Scientist: What is the target?

Colleague: HssR, a heme response regulator from Bacillota, possibly just one domain of it. The site is a largely helical surface with adjoining loops and a bit of strand.

Scientist: The target sequence is MILTYKEFSLLACLMENAGRAFTREQLLETVWGYDYEGGTRTVDVHVQTLRTKLGESGRFIETVRGVGYRFGE
The starting nanobody is QVQLQESGGGLVQPGGSLRLSCAASGFTSSIASMRWYRQAPGEEREFVAFILARVSVANYADSVKGRFTISRDNGKNTLYLQMNSLKPEDTAVYFCVAKAAGSPPSWGQGTQVTVSS

Computed backbone of the complex, before any changes:
Amino acid sequence: MILTYKEFSLLACLMENAGRAFTREQLLETVWGYDYEGGTRTVDVHVQTLRTKLGESGRFIETVRGVGYRFGE
Amino acid sequence: QVQLQESGGGLVQPGGSLRLSCAASGFTSSIASMRWYRQAPGEEREFVAFILARVSVANYADSVKGRFTISRDNGKNTLYLQMNSLKPEDTAVYFCVAKAAGSPPSWGQGTQVTVSS
Repeated sequence: MILTYKEFSLLACLMENAGRAFTREQLLETVWGYDYEGGTRTVDVHVQTLRTKLGESGRFIETVRGVGYRFGE
Repeated sequence: QVQLQESGGGLVQPGGSLRLSCAASGFTSSIASMRWYRQAPGEEREFVAFILARVSVANYADSVKGRFTISRDNGKNTLYLQMNSLKPEDTAVYFCVAKAAGSPPSWGQGTQVTVSS
């Protein structure tokens, strides 16, 4: 399976901080940077793609209602 | 305490292959990621390869893509770097790095790889 650099970076951020919930804004800033002009929907699209590419392991990327996303322990 | 022990380095001719191993111990929580870095004499440490544990997804420096393969043994917390088509510019000390979730990364002491005619 092949991930783009941004998909890999997003997954790494979540996994290296497993259990921590990130807001979409925090993920956008961390992975895409302060100067990225796209919106937070970019994060949602990448999470959707990651869940699909990871198959069964995609279940570990959890939506935290009212907050954003985390990697489950 | 956390320990990383690299092995498998040595002298090899250009075009040859080596397999590096890194045994990890002492981690109190699951390892989230592991990496290889290398450092040639007089140079800064350089990223080589990065693997995310449990999902076995990897990323590589452009200079090694297609020649090196990072992998890990899920049962033993052992990281590998298969190095093929070695070139003199691959000569360096190779370091294993591992990170448990929420913790700073831990570094091994390094293993020497020398590619020379």
How should I read the results?

Colleague: Structures and outcomes alike are computed predictions, so real binding may differ. Numbering runs sequentially along each chain, not by an antibody scheme. Each candidate modifies the incumbent, the best design so far.

Scientist: What do the binder substitutions A32S and V57I do?

Colleague: They are predicted to impair binding. In CDR1, Ala32 rests against the target's Glu16, which serine only grazes. In CDR2, Ile57 keeps valine's contacts with the target's Leu3 and Phe8 but loses Met1. Either loss could matter.

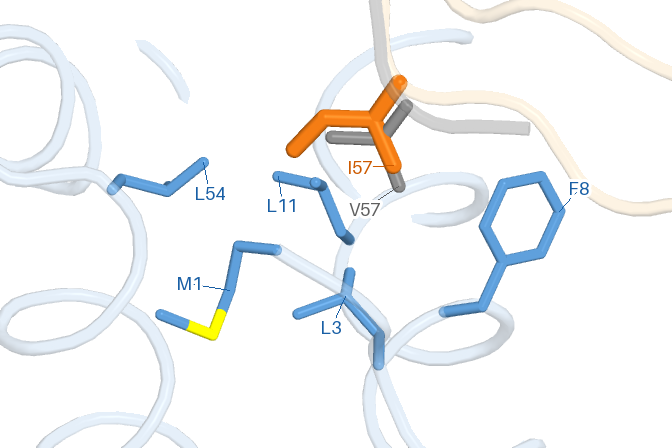
V57I near the target's Met1, Leu3 and Phe8, with the old side chain gray, the new one orange and target residues blue. These views use one predicted model apiece and draw its polar contacts as dashes; a bond that most other predictions lack is treated as absent in the text.

Scientist: And R35F with R54N?

Colleague: A large predicted loss, with no reliable placement on the target. Phenylalanine cannot replace the salt bridge from CDR1's Arg35 to the target's Glu16, and asparagine may be too short to reach the target's Phe60 as CDR2's Arg54 does.

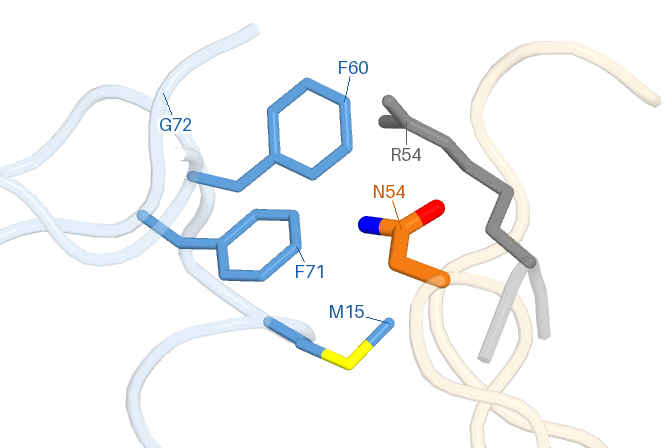
R54N, laid onto the earlier design's pose, near the target's Phe60 and Phe71.

Scientist: What about V57I with A101P?

Colleague: Predicted binding is about unchanged. Ile57 retains valine's contacts. In CDR3, Pro101 adds the target's Glu16 and Asn17 to alanine's contact with Ala18, but neighboring Gly102 loses its backbone hydrogen bond to Glu16. These may cancel, and the incumbent stays.

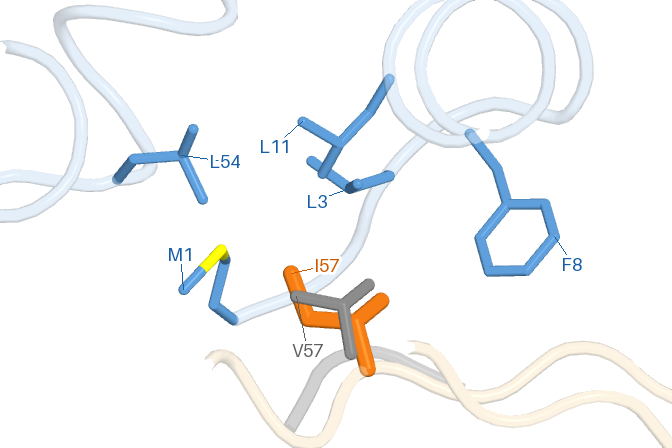
V57I beside the target's Met1, Leu3 and Phe8.

Scientist: Suppose R35Y joins V57I and A101P.

Colleague: That candidate is far less likely to bind, by the model, and has no dependable pose. Since the other two were tolerated together, replacing Arg35 and its salt bridge looks responsible in this setting.

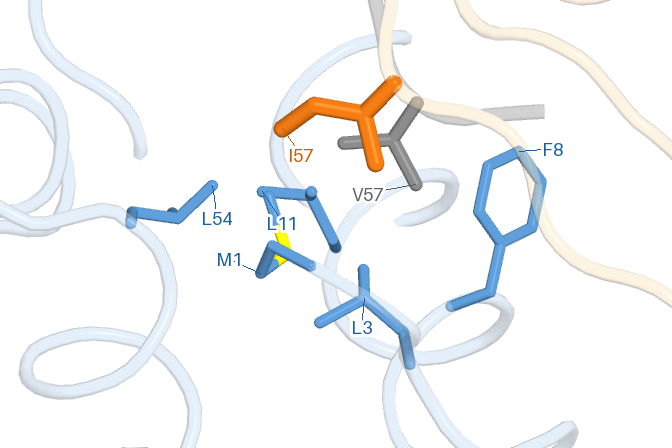
V57I with the target's Leu3, Phe8 and Leu11.

Scientist: How about R35H, K99L and G102F?

Colleague: They are predicted to impair binding severely, leaving the pose uncertain. All three original residues touch the target's Glu16. Two positive charges near that carboxylate go, and phenylalanine may restrict the backbone where Gly102 makes its hydrogen bond.

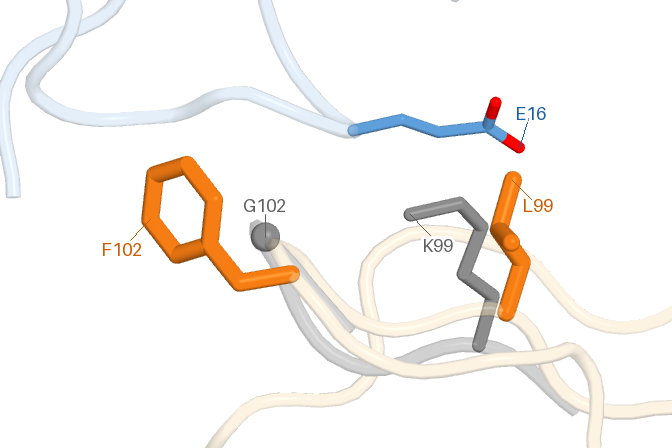
G102F and K99L, laid onto the earlier design's pose, near the target's Glu16.

Scientist: And R35L, F50Y and A53Y?

Colleague: This one is predicted to bind more weakly. Leu35 makes no stable contact. In CDR2, Tyr50 keeps phenylalanine's contact with the target's Phe8 and trades Ala12 for a hydrogen bond to Glu16, while position 53 still just brushes Met15. Lys99 gains a salt bridge to Glu16 and Arg54 a hydrogen bond to the target's Glu73 backbone, apparently too little to offset losing the Arg35 and Gly102 bonds.

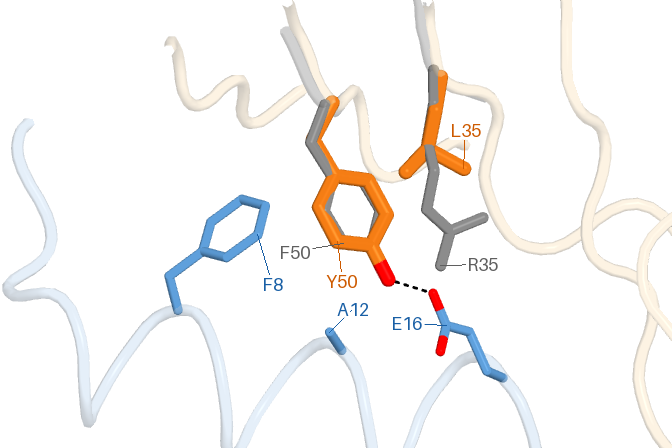
F50Y and R35L around the target's Phe8, Ala12 and Glu16.

Scientist: What happens with just R35Y and V57I?

Colleague: The predicted loss is large, and no convincing pose emerges. Position 101 is still alanine, so proline is not needed for this setback. Losing Arg35's charge pairing is again a plausible cause.

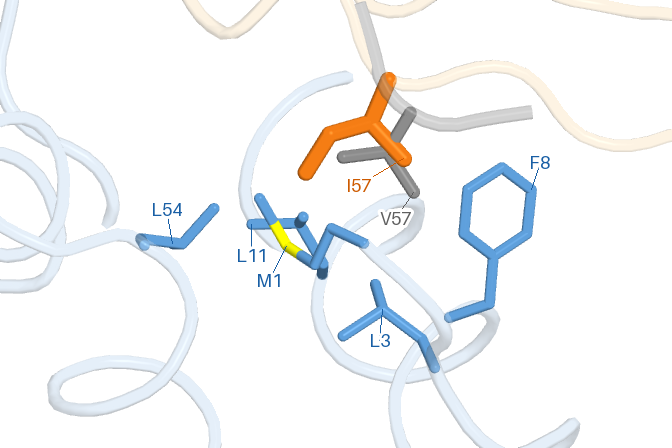
V57I next to the target's Met1, Leu3 and Phe8.

Scientist: What of S33A, F50L and A53Y?

Colleague: By the model, binding becomes much less likely, with no settled pose. Alanine lacks the hydroxyl with which CDR1's Ser33 can hydrogen-bond to the target's Glu16. Leucine also replaces the ring lying against the target's Phe8 and Ala12, and Tyr53 adds bulk, so the cause is unresolved.

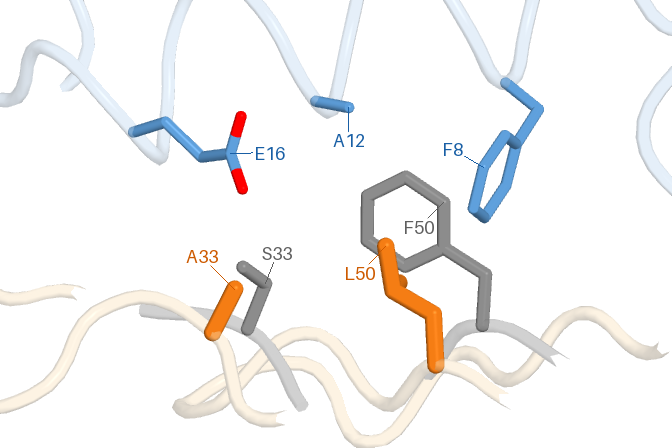
F50L and S33A near the target's Phe8, Ala12 and Glu16.

Scientist: R35F together with L52G?

Colleague: The candidate is predicted to bind far more weakly and cannot be placed reliably. Besides the lost salt bridge, glycine removes CDR2's Leu52 side chain from a hydrophobic patch formed by the target's Phe8, Leu11, Ala12 and Met15, probably leaving a gap.

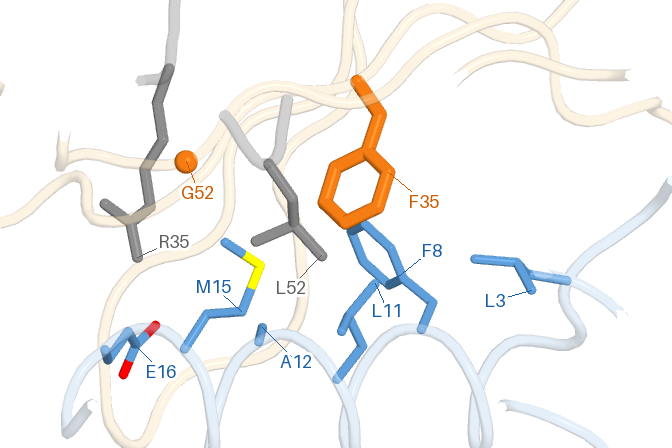
L52G and R35F facing the target's Phe8, Leu11, Ala12, Met15 and Glu16.

Scientist: And S33G with F50L?

Colleague: A large predicted loss, again without a trustworthy pose. Both candidates that remove Ser33's hydroxyl also carry Leu50, so the missing hydrogen bond cannot be separated from the altered packing.

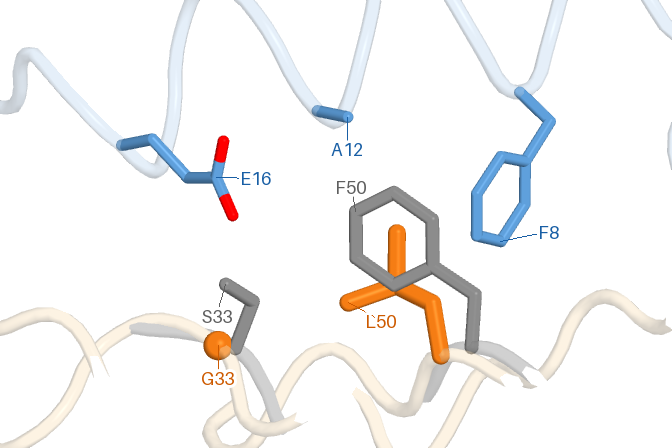
F50L and S33G beside the target's Phe8, Ala12 and Glu16.

Scientist: What do F50V, A53I and A100R do?

Colleague: They are predicted to improve binding greatly, and this becomes the incumbent. Val50 keeps the target's Phe8 but gives up Ala12. Ile53 and CDR3's Arg100 only graze the target's Met15 and Glu16 respectively, as the alanines did. The contacts don't explain the gain, and no single substitution can be credited.

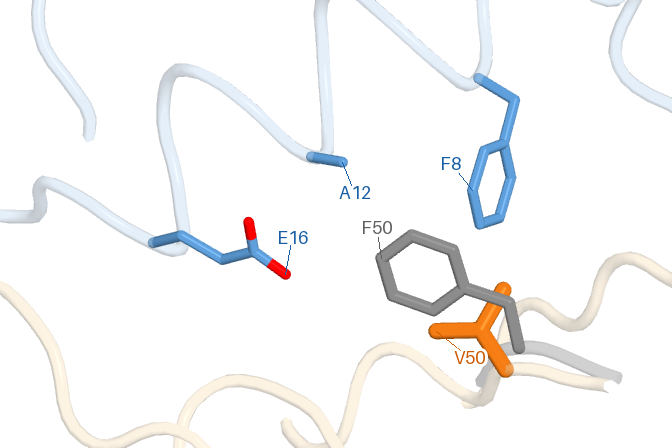
F50V near the target's Phe8 and Ala12.

Scientist: And R35Y with V57I on this incumbent?

Colleague: Now the pair is predicted to bind more tightly, and it is carried forward. Tyr35 replaces the salt bridge with a hydrogen bond and packing against the target's Glu16, while Ile57 keeps valine's partners. Ala101 picks up the target's Asn17, and Gly102 loses its backbone bond. The reversal must depend on the three preceding substitutions. Perhaps the smaller Val50 makes room for tyrosine, or Arg100 makes up the charge.

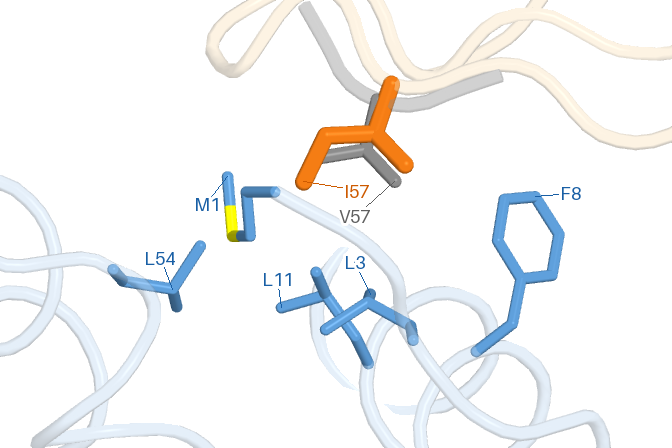
V57I against the target's Met1, Leu3 and Phe8.

Scientist: How do R54K and A101P fare?

Colleague: They give a predicted gain and a new incumbent. Lys54 lies against the target's Phe60 and Phe71, as arginine now does; both have long aliphatic stems suited to aromatic rings. Pro101 adds Glu16 to the Asn17 and Ala18 contacts and may stiffen CDR3. The Gly102 bond that disappeared with proline earlier is already gone, though the credit could belong to either substitution.

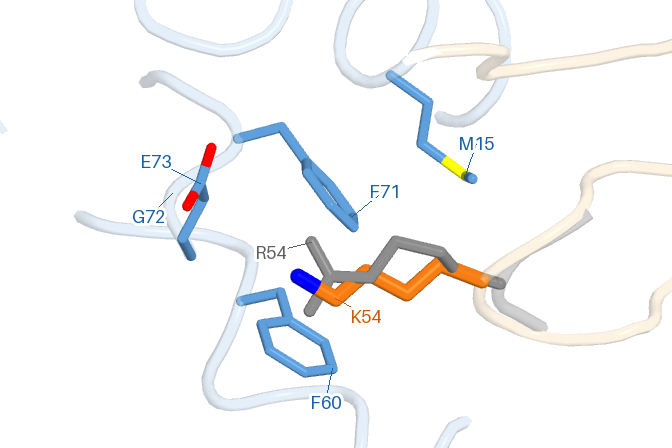
R54K beside the target's Phe60 and Phe71.

Scientist: What about Y35L and L52F?

Colleague: The model makes binding far less likely and finds no firm pose. Leucine cannot make Tyr35's hydrogen bond to the target's Glu16, and phenylalanine may be too bulky where Leu52 fits.

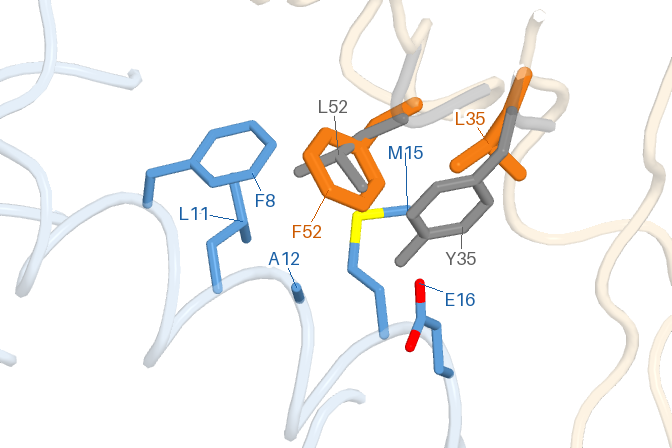
L52F and Y35L near the target's Phe8, Leu11, Ala12, Met15 and Glu16.

Scientist: And I57W with P101N?

Colleague: They are predicted to impair binding sharply. Trp57 keeps isoleucine's partners and hydrogen-bonds to the target's Met1 backbone. Asn101 bonds to the Ala18 backbone but leaves Glu16, and Lys54 gains a salt bridge to the target's Glu73. Meanwhile, the binder's Leu52 loses Ala12, Asn59 loses Phe8, and Lys99 loses the incumbent's salt bridge to Glu16. New bonds at the edges seem to come at the center's expense.

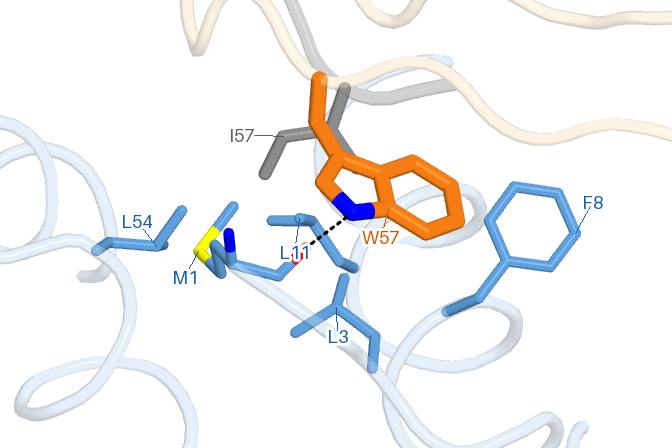
I57W beside the target's Met1, Leu3 and Phe8.

Scientist: What happens with L52V and I57V?

Colleague: Binding is predicted to be much weaker. Val57 keeps isoleucine's partners, but Val52 holds only the target's Phe8 and Met15, losing Leu11 and Ala12. The binder's Val55 also loses Met15, which Lys54 picks up. The shorter side chain at 52 probably underfills the patch.

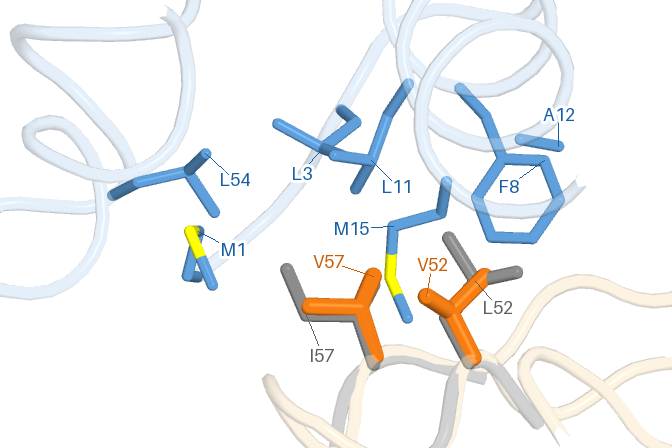
I57V and L52V along the target's Leu3, Phe8, Leu11, Ala12 and Met15.

Scientist: And L52M, K54S and K99S?

Colleague: A large predicted loss, with the pose undetermined. Methionine is hydrophobic but more flexible than leucine and unbranched. The serines are probably too short to replace Lys54 on the target's aromatic rings, and cannot make Lys99's salt bridge to Glu16.

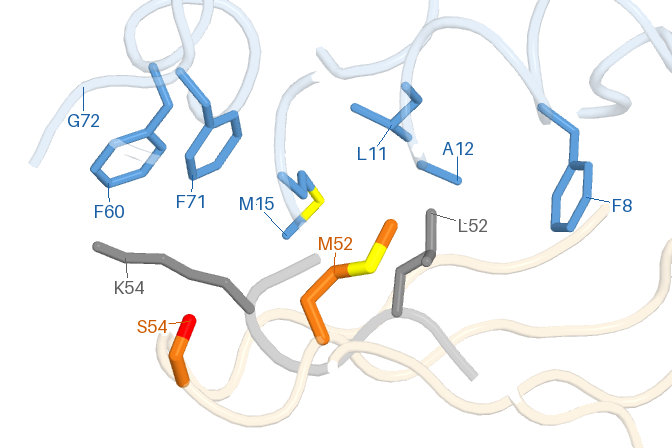
L52M and K54S near the target's Phe8, Met15, Phe60 and Phe71.

Scientist: Which design comes out best overall?

Colleague: The one carrying R35Y, F50V, A53I, R54K, V57I, A100R and A101P. It has a confidently modelled interface and is predicted to bind far more tightly than the start.

Its sequence is QVQLQESGGGLVQPGGSLRLSCAASGFTSSIASMYWYRQAPGEEREFVAVILIKVSIANYADSVKGRFTISRDNGKNTLYLQMNSLKPEDTAVYFCVAKRPGSPPSWGQGTQVTVSS

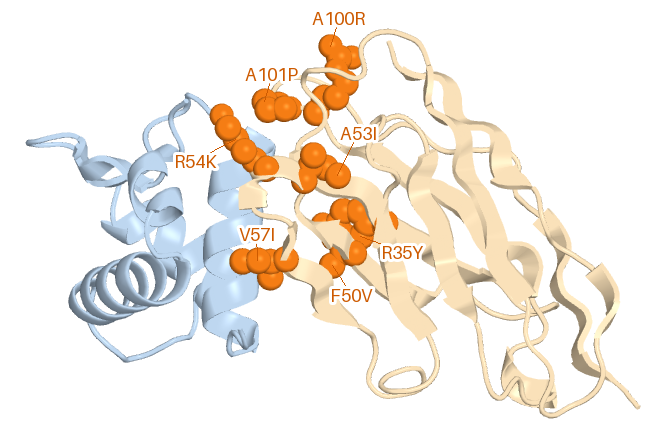
The final complex, with the target pale blue, the binder pale orange and side chains that differ from the start as orange spheres.

Scientist: So what does this target want from a binder?

Colleague: The predictions favor polar partners around the target's Glu16: a hydroxyl from Ser33, a positive charge from Lys99, and a hydrogen-bonding side chain at 35. Tyrosine suits that position only on the background with Val50, Ile53 and Arg100. Ala32 and Pro101 pack alongside.

They also favor a close hydrophobic fit from CDR2: Leu52 on the target's Phe8, Leu11, Ala12 and Met15, Val50 on Phe8, Val55 on Met15 and Leu54, and Ile57 on Met1, Leu3 and Phe8. A long side chain at binder position 54 covers the target's Phe60 and Phe71.

They argue against replacing Leu52, stripping Glu16 of its polar partners, or trading central packing for peripheral bonds. Since every candidate combines substitutions, these preferences for individual positions remain inferences.